# Reading a nanobody interface on a signal peptidase

The target, an S26 family signal peptidase from Actinomycetes (possibly one domain of it): MIRIAVVDGSSMAPTLRDGDRVLVRRTRRVRRGDITLIAMPAGWILKRVTGLPGDAGVPPGTYHVLGDNADASIDSREFGCVPAAWVYGVVVRLMASSSKPVSG

The starting binder, a nanobody of 126 residues: EVQLVESGGGLVQAGDSLRLSCTASGRTISTRFVAWFRQAPGKEREFVSVILVRFGSTDYADSVRGRFSISADSAKNTVYLQMNSLKPEDTAVYYCAVRDPGSVGSPYGPDGYAHWGQGTQVTVSS

Predicted starting complex, target first:
């Protein structure tokens, strides 16, 4: 299953900027370096997986996740590894941001 | 240093509801995992529920899923556990715990948590 997500915020900058559109594949198969869409009751967040189960300090069934923009990201530096069950899928491609003119 | 105080425990009958509170002082819990664990006499502490407060993400042990609900009020630095349809098997001391920044332990395991409350007793009679 593939869906389009619109990036909200700057935690993945400069890799993904506010307003960017990304293709997300729903999957539980996650590799190191994947950007994941993590489903939350109040919305979703995007973070890069930097630690997998089996790495030192990464418990089974969890991922260590970071935003690419450390100054603007609340991530595993603050809350530690997240349960793998919270991951919806992985970003497979960055699409261009909308080129439509800004309407008043 | 963060300090945690649980409240809301008591003696109730099977089928009743209770709401537990865990209020933190000393540090905000808004960017942290906060969890409830419980311990029955002669047993190890077991995971009940967890919330990542900033994002409202939650999970539950299978034995309580659908009956218990965890929530937070960041302005009050407080996490709640709403316990519905209580069973005698839910009888335990309930502890809240806060995960430290950079913890390498699982949010589902007690070893992932450095700060614990004193506990509040919940007793469910049949």
């Amino acid at each position: 299953m593939i869906r389009i997500a619109v990036v909200d915020g700057s935690s993945m900058a400069p890799t993904l900027r506010d307003g960017d559109r990304v293709l997300v594949r729903r999957t539980r198969r996650v590799r190191r370096g994947d950007i994941t869409l993590i489903a939350m009751p109040a919305g979703w967040i995007l973070k890069r997986v930097t630690g997998l189960p089996g790495d030192a300090g990464v418990p089974p069934g969890t991922y260590h996740v970071l935003g690419d923009n450390a100054d603007a990201s609340i991530d595993s530096r603050e809350f530690g590894c997240v349960p793998a069950a919270w991951v919806y899928g992985v970003v497979v491609r960055l699409m261009a941001s909308s080129s439509k003119p800004v309407s008043g | 240093e963060v300090q945690l105080v649980e409240s809301g425990g008591g003696l109730v009958q099977a089928g009743d509801s209770l709401r537990l509170s865990c209020t933190a002082s000393g540090r905000t819990i808004s960017t942290r995992f906060v969890a409830w664990f419980r311990q029955a006499p002669g047993k190890e502490r077991e995971f009940v529920s967890v919330i990542l407060v900033r994002f409202g993400s939650t999970d539950y042990a299978d034995s309580v899923r659908g009956r218990f609900s965890i929530s937070a009020d960041s302005a009050k630095n407080t996490v709640y556990l709403q316990m519905n349809s209580l069973k005698p098997e839910d009888t335990a001391v309930y502890y809240c715990a806060v995960r430290d920044p950079g913890s390498v332990g699982s949010p589902y395991g007690p070893d992932g948590y450095a700060h614990w409350g004193q506990g509040t007793q919940v007793t469910v009679s049949s």

The site centers on a hydrophobic patch formed by the target's Met40, Ile45, Ile74, Phe79, Val82 and Trp86. Beside it lie Glu78, on a short helix, and loops carrying Gly57, Pro59 and Pro83. The nanobody's first two binding loops, CDR1 and CDR2, cover the patch, while CDR3 reaches across the neighboring loops.

Every structure and outcome here comes from computation, not experiment. Numbering runs sequentially along each chain and follows no antibody scheme. Each candidate makes substitutions in the current lead, meaning the best nanobody so far.

## CDR2 and CDR3 across the site

The first candidate combines T58K in CDR2 with V104F in CDR3. Thr58 only grazes the target's Trp86, and Val104 rests against the target's Gly57. The pair ranks worse than the starting design. No reliable pose emerges, so contacts cannot show whether the added charge or the added bulk is responsible.

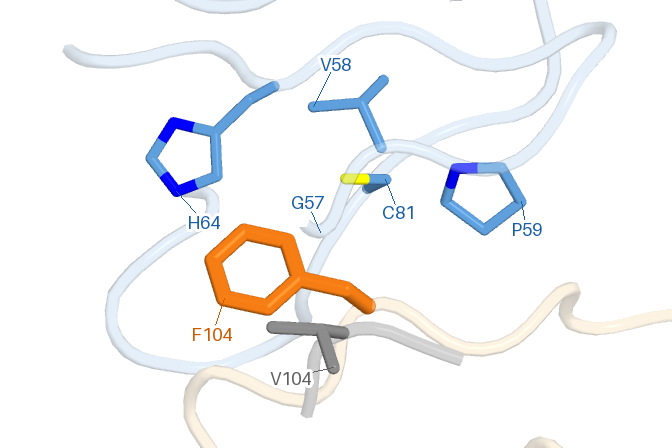
V104F, with the old side chain in gray, the new one in orange, and target residues including Gly57, Pro59 and Cys81 in blue. The close-ups each come from a single predicted structure, whose polar contacts are dashed; only those that persist from model to model count as bonds in the text.

Next come L52Y, T58R and Y108L. Leu52 sits against the target's Phe79 and Trp86, Thr58 brushes that same tryptophan, and Tyr108 lies on the target's Pro83. This candidate ranks far worse and cannot be placed with confidence. Tyrosine may crowd the space that leucine fills, though either other substitution could also do harm.

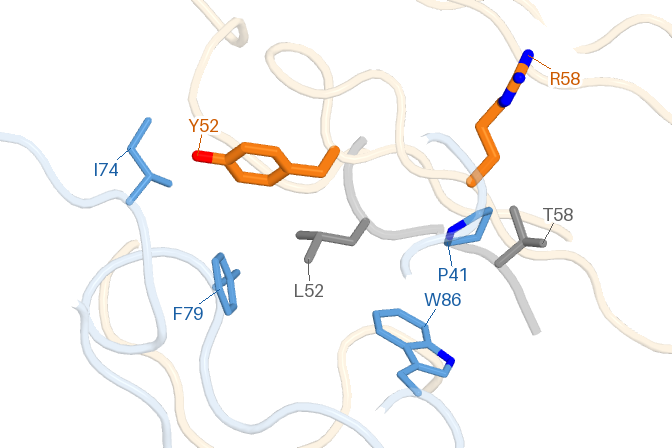
L52Y and T58R beside the target's Pro41, Ile74, Phe79 and Trp86.

F55K and S57M both alter CDR2. Phe55 nestles among the target's Met40, Ile45, Ile74 and Phe79, while Ser57 touches the target's Met40 and Trp86. The result ranks far worse, with no dependable pose. Putting a charge among nonpolar side chains is usually costly, which makes lysine a suspect, but it is not tested alone.

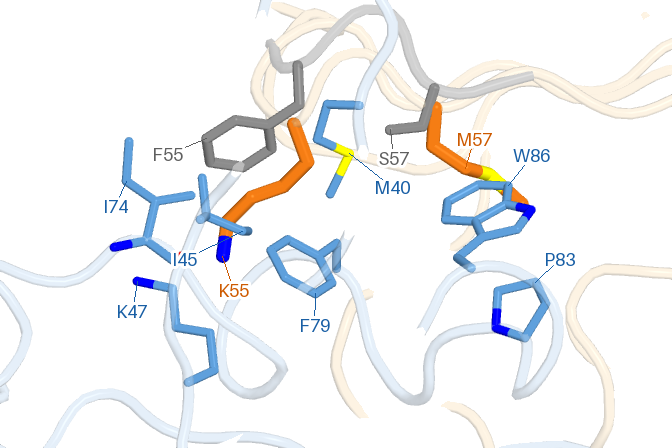
F55K and S57M, overlaid on the earlier pose, with the target's Met40, Ile45, Phe79 and Trp86.

P101A replaces a CDR3 proline that leans on the target's Glu78. It ranks about the same, and the lead is unchanged. Alanine keeps the contact, suggesting that the proline ring is dispensable here.

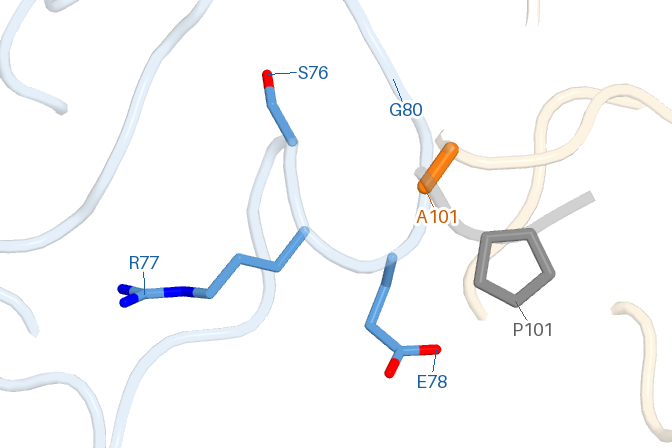
P101A next to the target's Ser76, Arg77, Glu78 and Gly80.

Another candidate pairs S57V with R99K. Ser57 lies against the target's Met40 and Trp86. Arg99, in CDR3, touches the target's Gly80 and hydrogen-bonds to the target backbone at Phe79 and Cys81. Together the substitutions rank far worse, and the pose is uncertain. Lysine keeps the charge but lacks arginine's flat, branched array of hydrogen-bond donors. That may matter, as may the shape of valine.

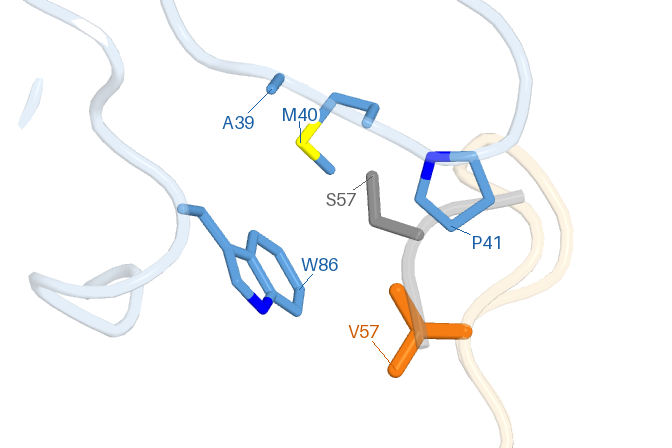
S57V near the target's Ala39, Met40, Pro41 and Trp86.

F55G and Y108I exchange two aromatic residues, Phe55 on the hydrophobic patch and Tyr108 on the target's Pro83. The candidate ranks far worse, again without a trustworthy pose. Lost packing surface is a plausible cause, and glycine may also loosen CDR2.

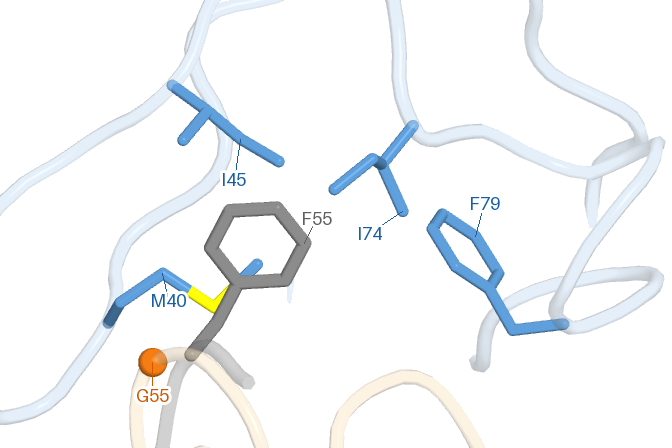
F55G, overlaid on the earlier pose, among the target's Met40, Ile45, Ile74 and Phe79.

## Around the target's Ile74

T31N changes a CDR1 threonine that touches the target's Ile74 and hydrogen-bonds to its Glu78. This ranks better and becomes the current lead. Asn31 rests against both residues without that hydrogen bond, so the contacts offer no clear explanation for the gain.

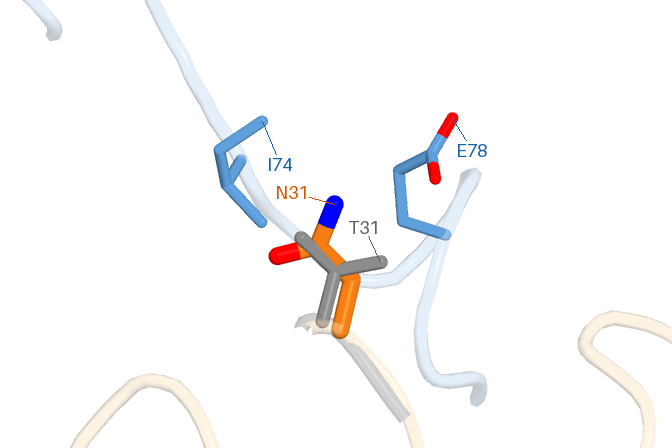
T31N with the target's Ile74 and Glu78.

In CDR2, R54F replaces an arginine that also lies against the target's Ile74. It ranks worse, so Arg54 stays. Phe54 touches the same isoleucine, leaving the loss unexplained by contacts. A hydrophobic neighbor does not automatically call for a more hydrophobic side chain.

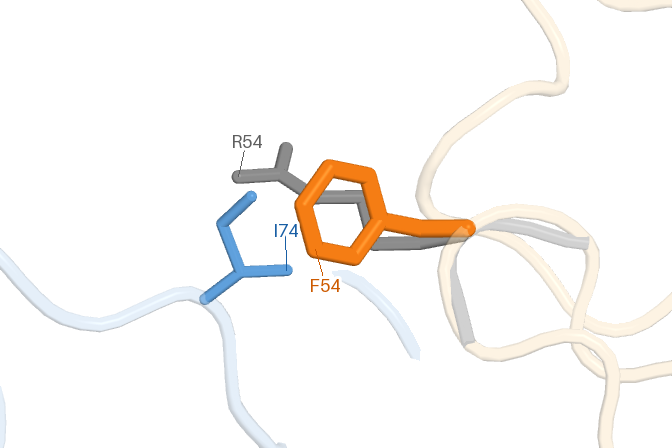
R54F beside the target's Ile74.

F55Y, S57L and S103R arrive together. Phe55 contacts the target's Met40, Ile45, Ile74 and Phe79, Ser57 meets its Met40 and Trp86, and Ser103 in CDR3 skims its Gly57. The trio ranks better, and all three are carried forward.

Tyr55 now rests on the target's Ile45 and hydrogen-bonds to the backbone of its Ile74. Leu57 touches the target's Met40, Gly43 and Trp86, while Arg103 finds no lasting partner. The CDR2 changes make chemical sense, since one adds a hydrogen bond while keeping a ring and the other adds nonpolar surface, but their separate effects are unknown.

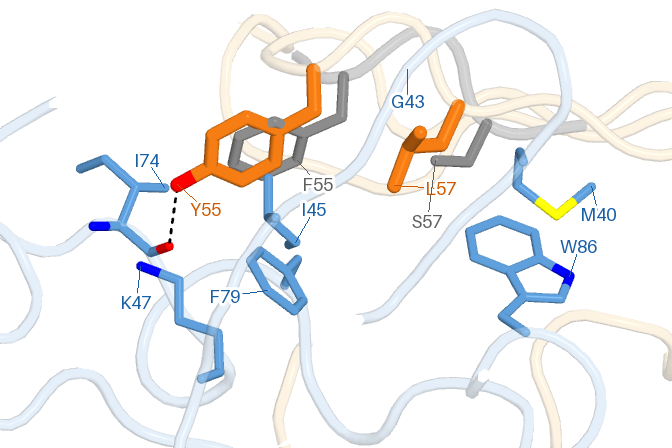
F55Y and S57L with the target's Met40, Gly43, Ile45, Ile74 and Trp86.

## The hydrophobic patch and its flanking loops

The next candidate carries F33M in CDR1 and V104S in CDR3. Phe33 contacts the target's Phe79, Val82, Pro83 and Trp86, and in this lead Val104 just reaches the target's Pro59. It ranks better and takes over as the current lead.

Met33 keeps those partners except Pro83, and Ser104 settles against the target's Gly57. Elsewhere, Tyr55 gains the target's Phe79, Leu57 gains its Ile38, and the binder's Thr58 backbone hydrogen-bonds to the target's Trp86. Arg99, however, loses its bonds to the target backbone. Flexible methionine may let CDR2 seat more closely, although the serine could contribute too.

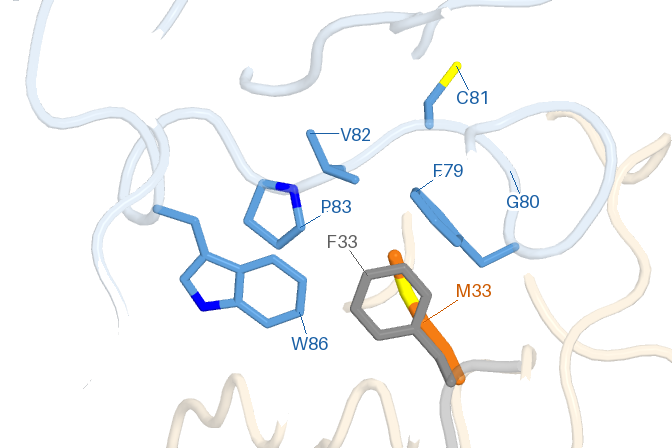
F33M against the target's Phe79, Val82, Pro83 and Trp86.

Y55W, S104T and S106T each enlarge a side chain. Tyr55 touches the target's Met40, Ile45 and Phe79 and bonds to the backbone of its Ile74. Ser104 meets the target's Gly57, and Ser106 grazes its Pro59. The ranking hardly moves, so none is kept.

Trp55 covers the patch without the hydrogen bond, and the threonines contact the target's Gly57 and Pro59. The binder's Arg32 trades a backbone hydrogen bond for a salt bridge with the target's Glu78. Arg99 regains its bond to the target's Phe79, while Pro101 leaves the target's Arg77. These gains and losses may simply cancel.

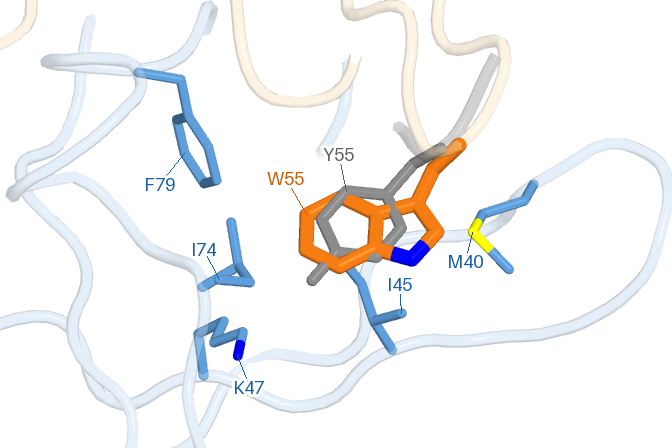
Y55W among the target's Met40, Ile45, Lys47, Ile74 and Phe79.

M33S and L57S act on two binder residues that share the target's Trp86. Met33 also touches the target's Phe79 and Val82, and Leu57 its Ile38 and Met40. This pair ranks far worse and yields no convincing pose. Small polar side chains probably leave the patch poorly covered. Earlier leads tolerate Ser57, which casts suspicion on position 33 without isolating it.

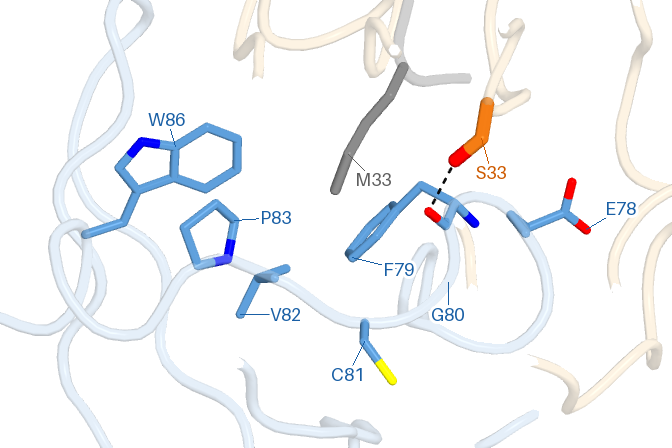
M33S facing the target's Phe79, Val82, Pro83 and Trp86.

R32K is then combined with Y55S. Arg32, in CDR1, hydrogen-bonds to the target backbone at Glu78, and Tyr55 does so at Ile74 while lying on the patch. The candidate ranks far worse, and its placement is unreliable. Every candidate lacking a ring at position 55 has fared this way, though each also carries a second substitution.

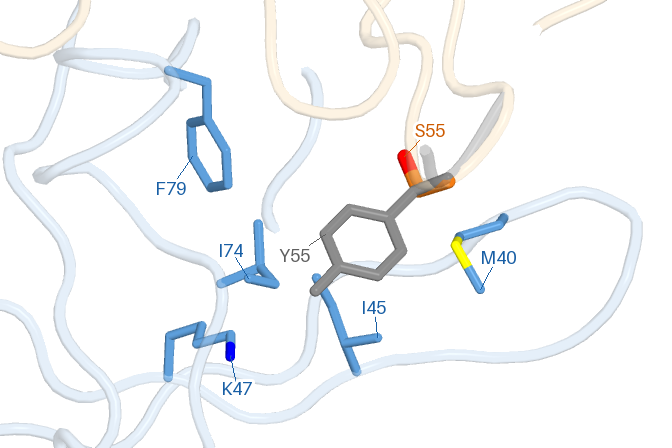
Y55S, overlaid on the earlier pose, with the target's Met40, Ile45, Ile74 and Phe79.

In CDR3, S104A and Y108W replace residues resting on the target's Gly57 and Pro83, respectively. The result ranks better, and both join the current lead. Trp108 extends across the target's Gly61, Thr62 and Pro83, whereas Ala104 only brushes its Gly57 and Pro59. Arg99 picks up the target's Gly80 and a backbone bond to its Cys81, and Tyr55 loses the target's Phe79. The broader ring is an appealing explanation, but alanine's share cannot be separated.

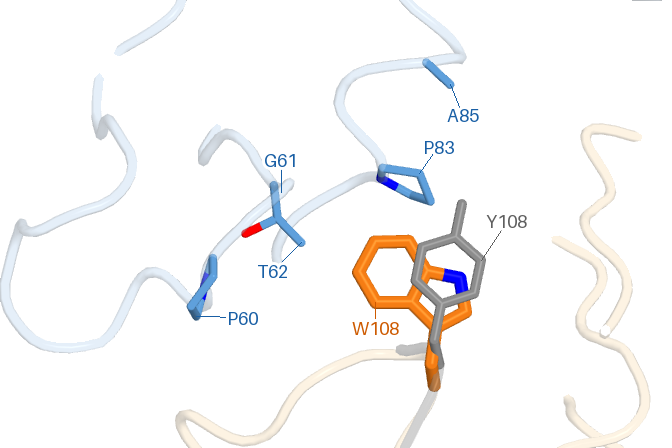
Y108W beside the target's Pro60, Gly61, Thr62 and Pro83.

## CDR2 beside the target's Trp86

L57Y alone replaces the leucine that contacts the target's Ile38, Met40 and Trp86. It ranks far worse. Tyr57 keeps the latter two partners but loses Ile38. A flat, rigid ring probably fits this spot less well than branched leucine does.

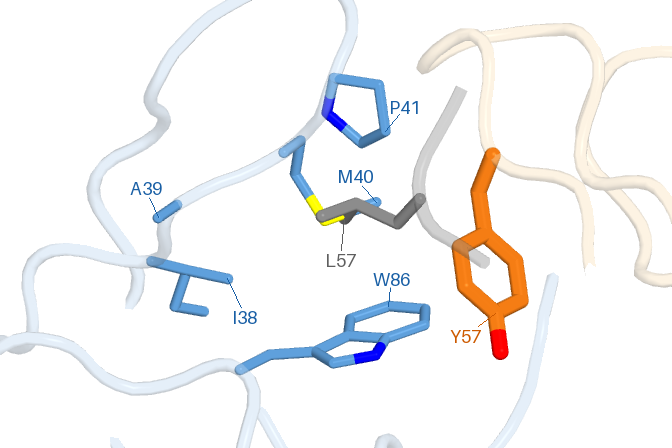
L57Y with the target's Ile38, Met40, Pro41 and Trp86.

R32S, L52T and G105A span all three binding loops. Arg32 bonds to the target backbone at Glu78, Leu52 lies against the target's Phe79 and Trp86, and Gly105 skims its Pro59. The combination ranks far worse, and the nanobody adopts a different pose. Ser32 has no stable partner, Thr52 hydrogen-bonds to the target's Trp44, and the Ala105 backbone bonds to the target's Trp86. These new bonds apparently do not make up for the original arrangement.

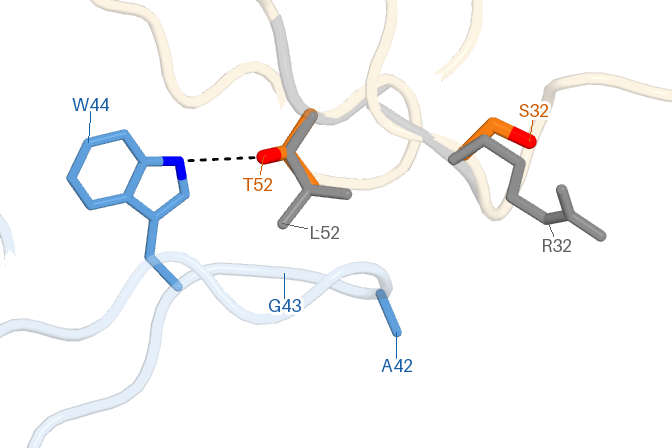
L52T and R32S, with the old binder overlaid on the new pose, near the target's Ala42, Gly43 and Trp44.

## The interface as a whole

The best design carries T31N, F33M, F55Y, S57L, S103R, V104A (by way of serine) and Y108W. It ranks far better than the start, and its interface is predicted with confidence.

Its sequence: EVQLVESGGGLVQAGDSLRLSCTASGRTISNRMVAWFRQAPGKEREFVSVILVRYGLTDYADSVRGRFSISADSAKNTVYLQMNSLKPEDTAVYYCAVRDPGRAGSPWGPDGYAHWGQGTQVTVSS

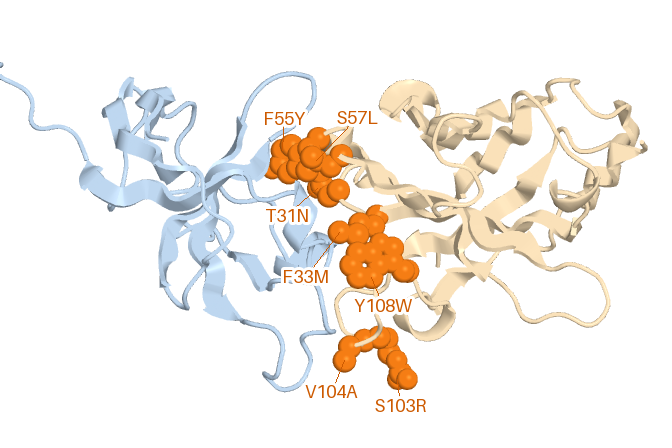
The whole final complex, with the target in pale blue, the binder in pale orange, and side chains that differ from the start as orange spheres.

The predictions favor a binder that covers the hydrophobic patch with well-fitted nonpolar side chains. That means methionine at 33 and leucine at 52 against the target's Phe79 and Trp86, and leucine at 57 reaching its Ile38 and Met40. At binder position 55 they favor an aromatic ring, with tyrosine also bonding to the backbone of the target's Ile74.

Around this core, they favor asparagine at 31, arginine at 54, arginines at 32 and 99 that bond to the target backbone, and a broad ring at 108 over the target's Pro83. Binder positions 101, 104 and 106 appear to tolerate modest changes among small residues.

The predictions argue most directly against tyrosine at 57 and phenylalanine at 54. With less certainty, because the substitutions come in groups, they also discourage removing the ring at 55 or 108, placing a small polar residue at 33 or 52, enlarging 52, or replacing the arginines that hold the target backbone.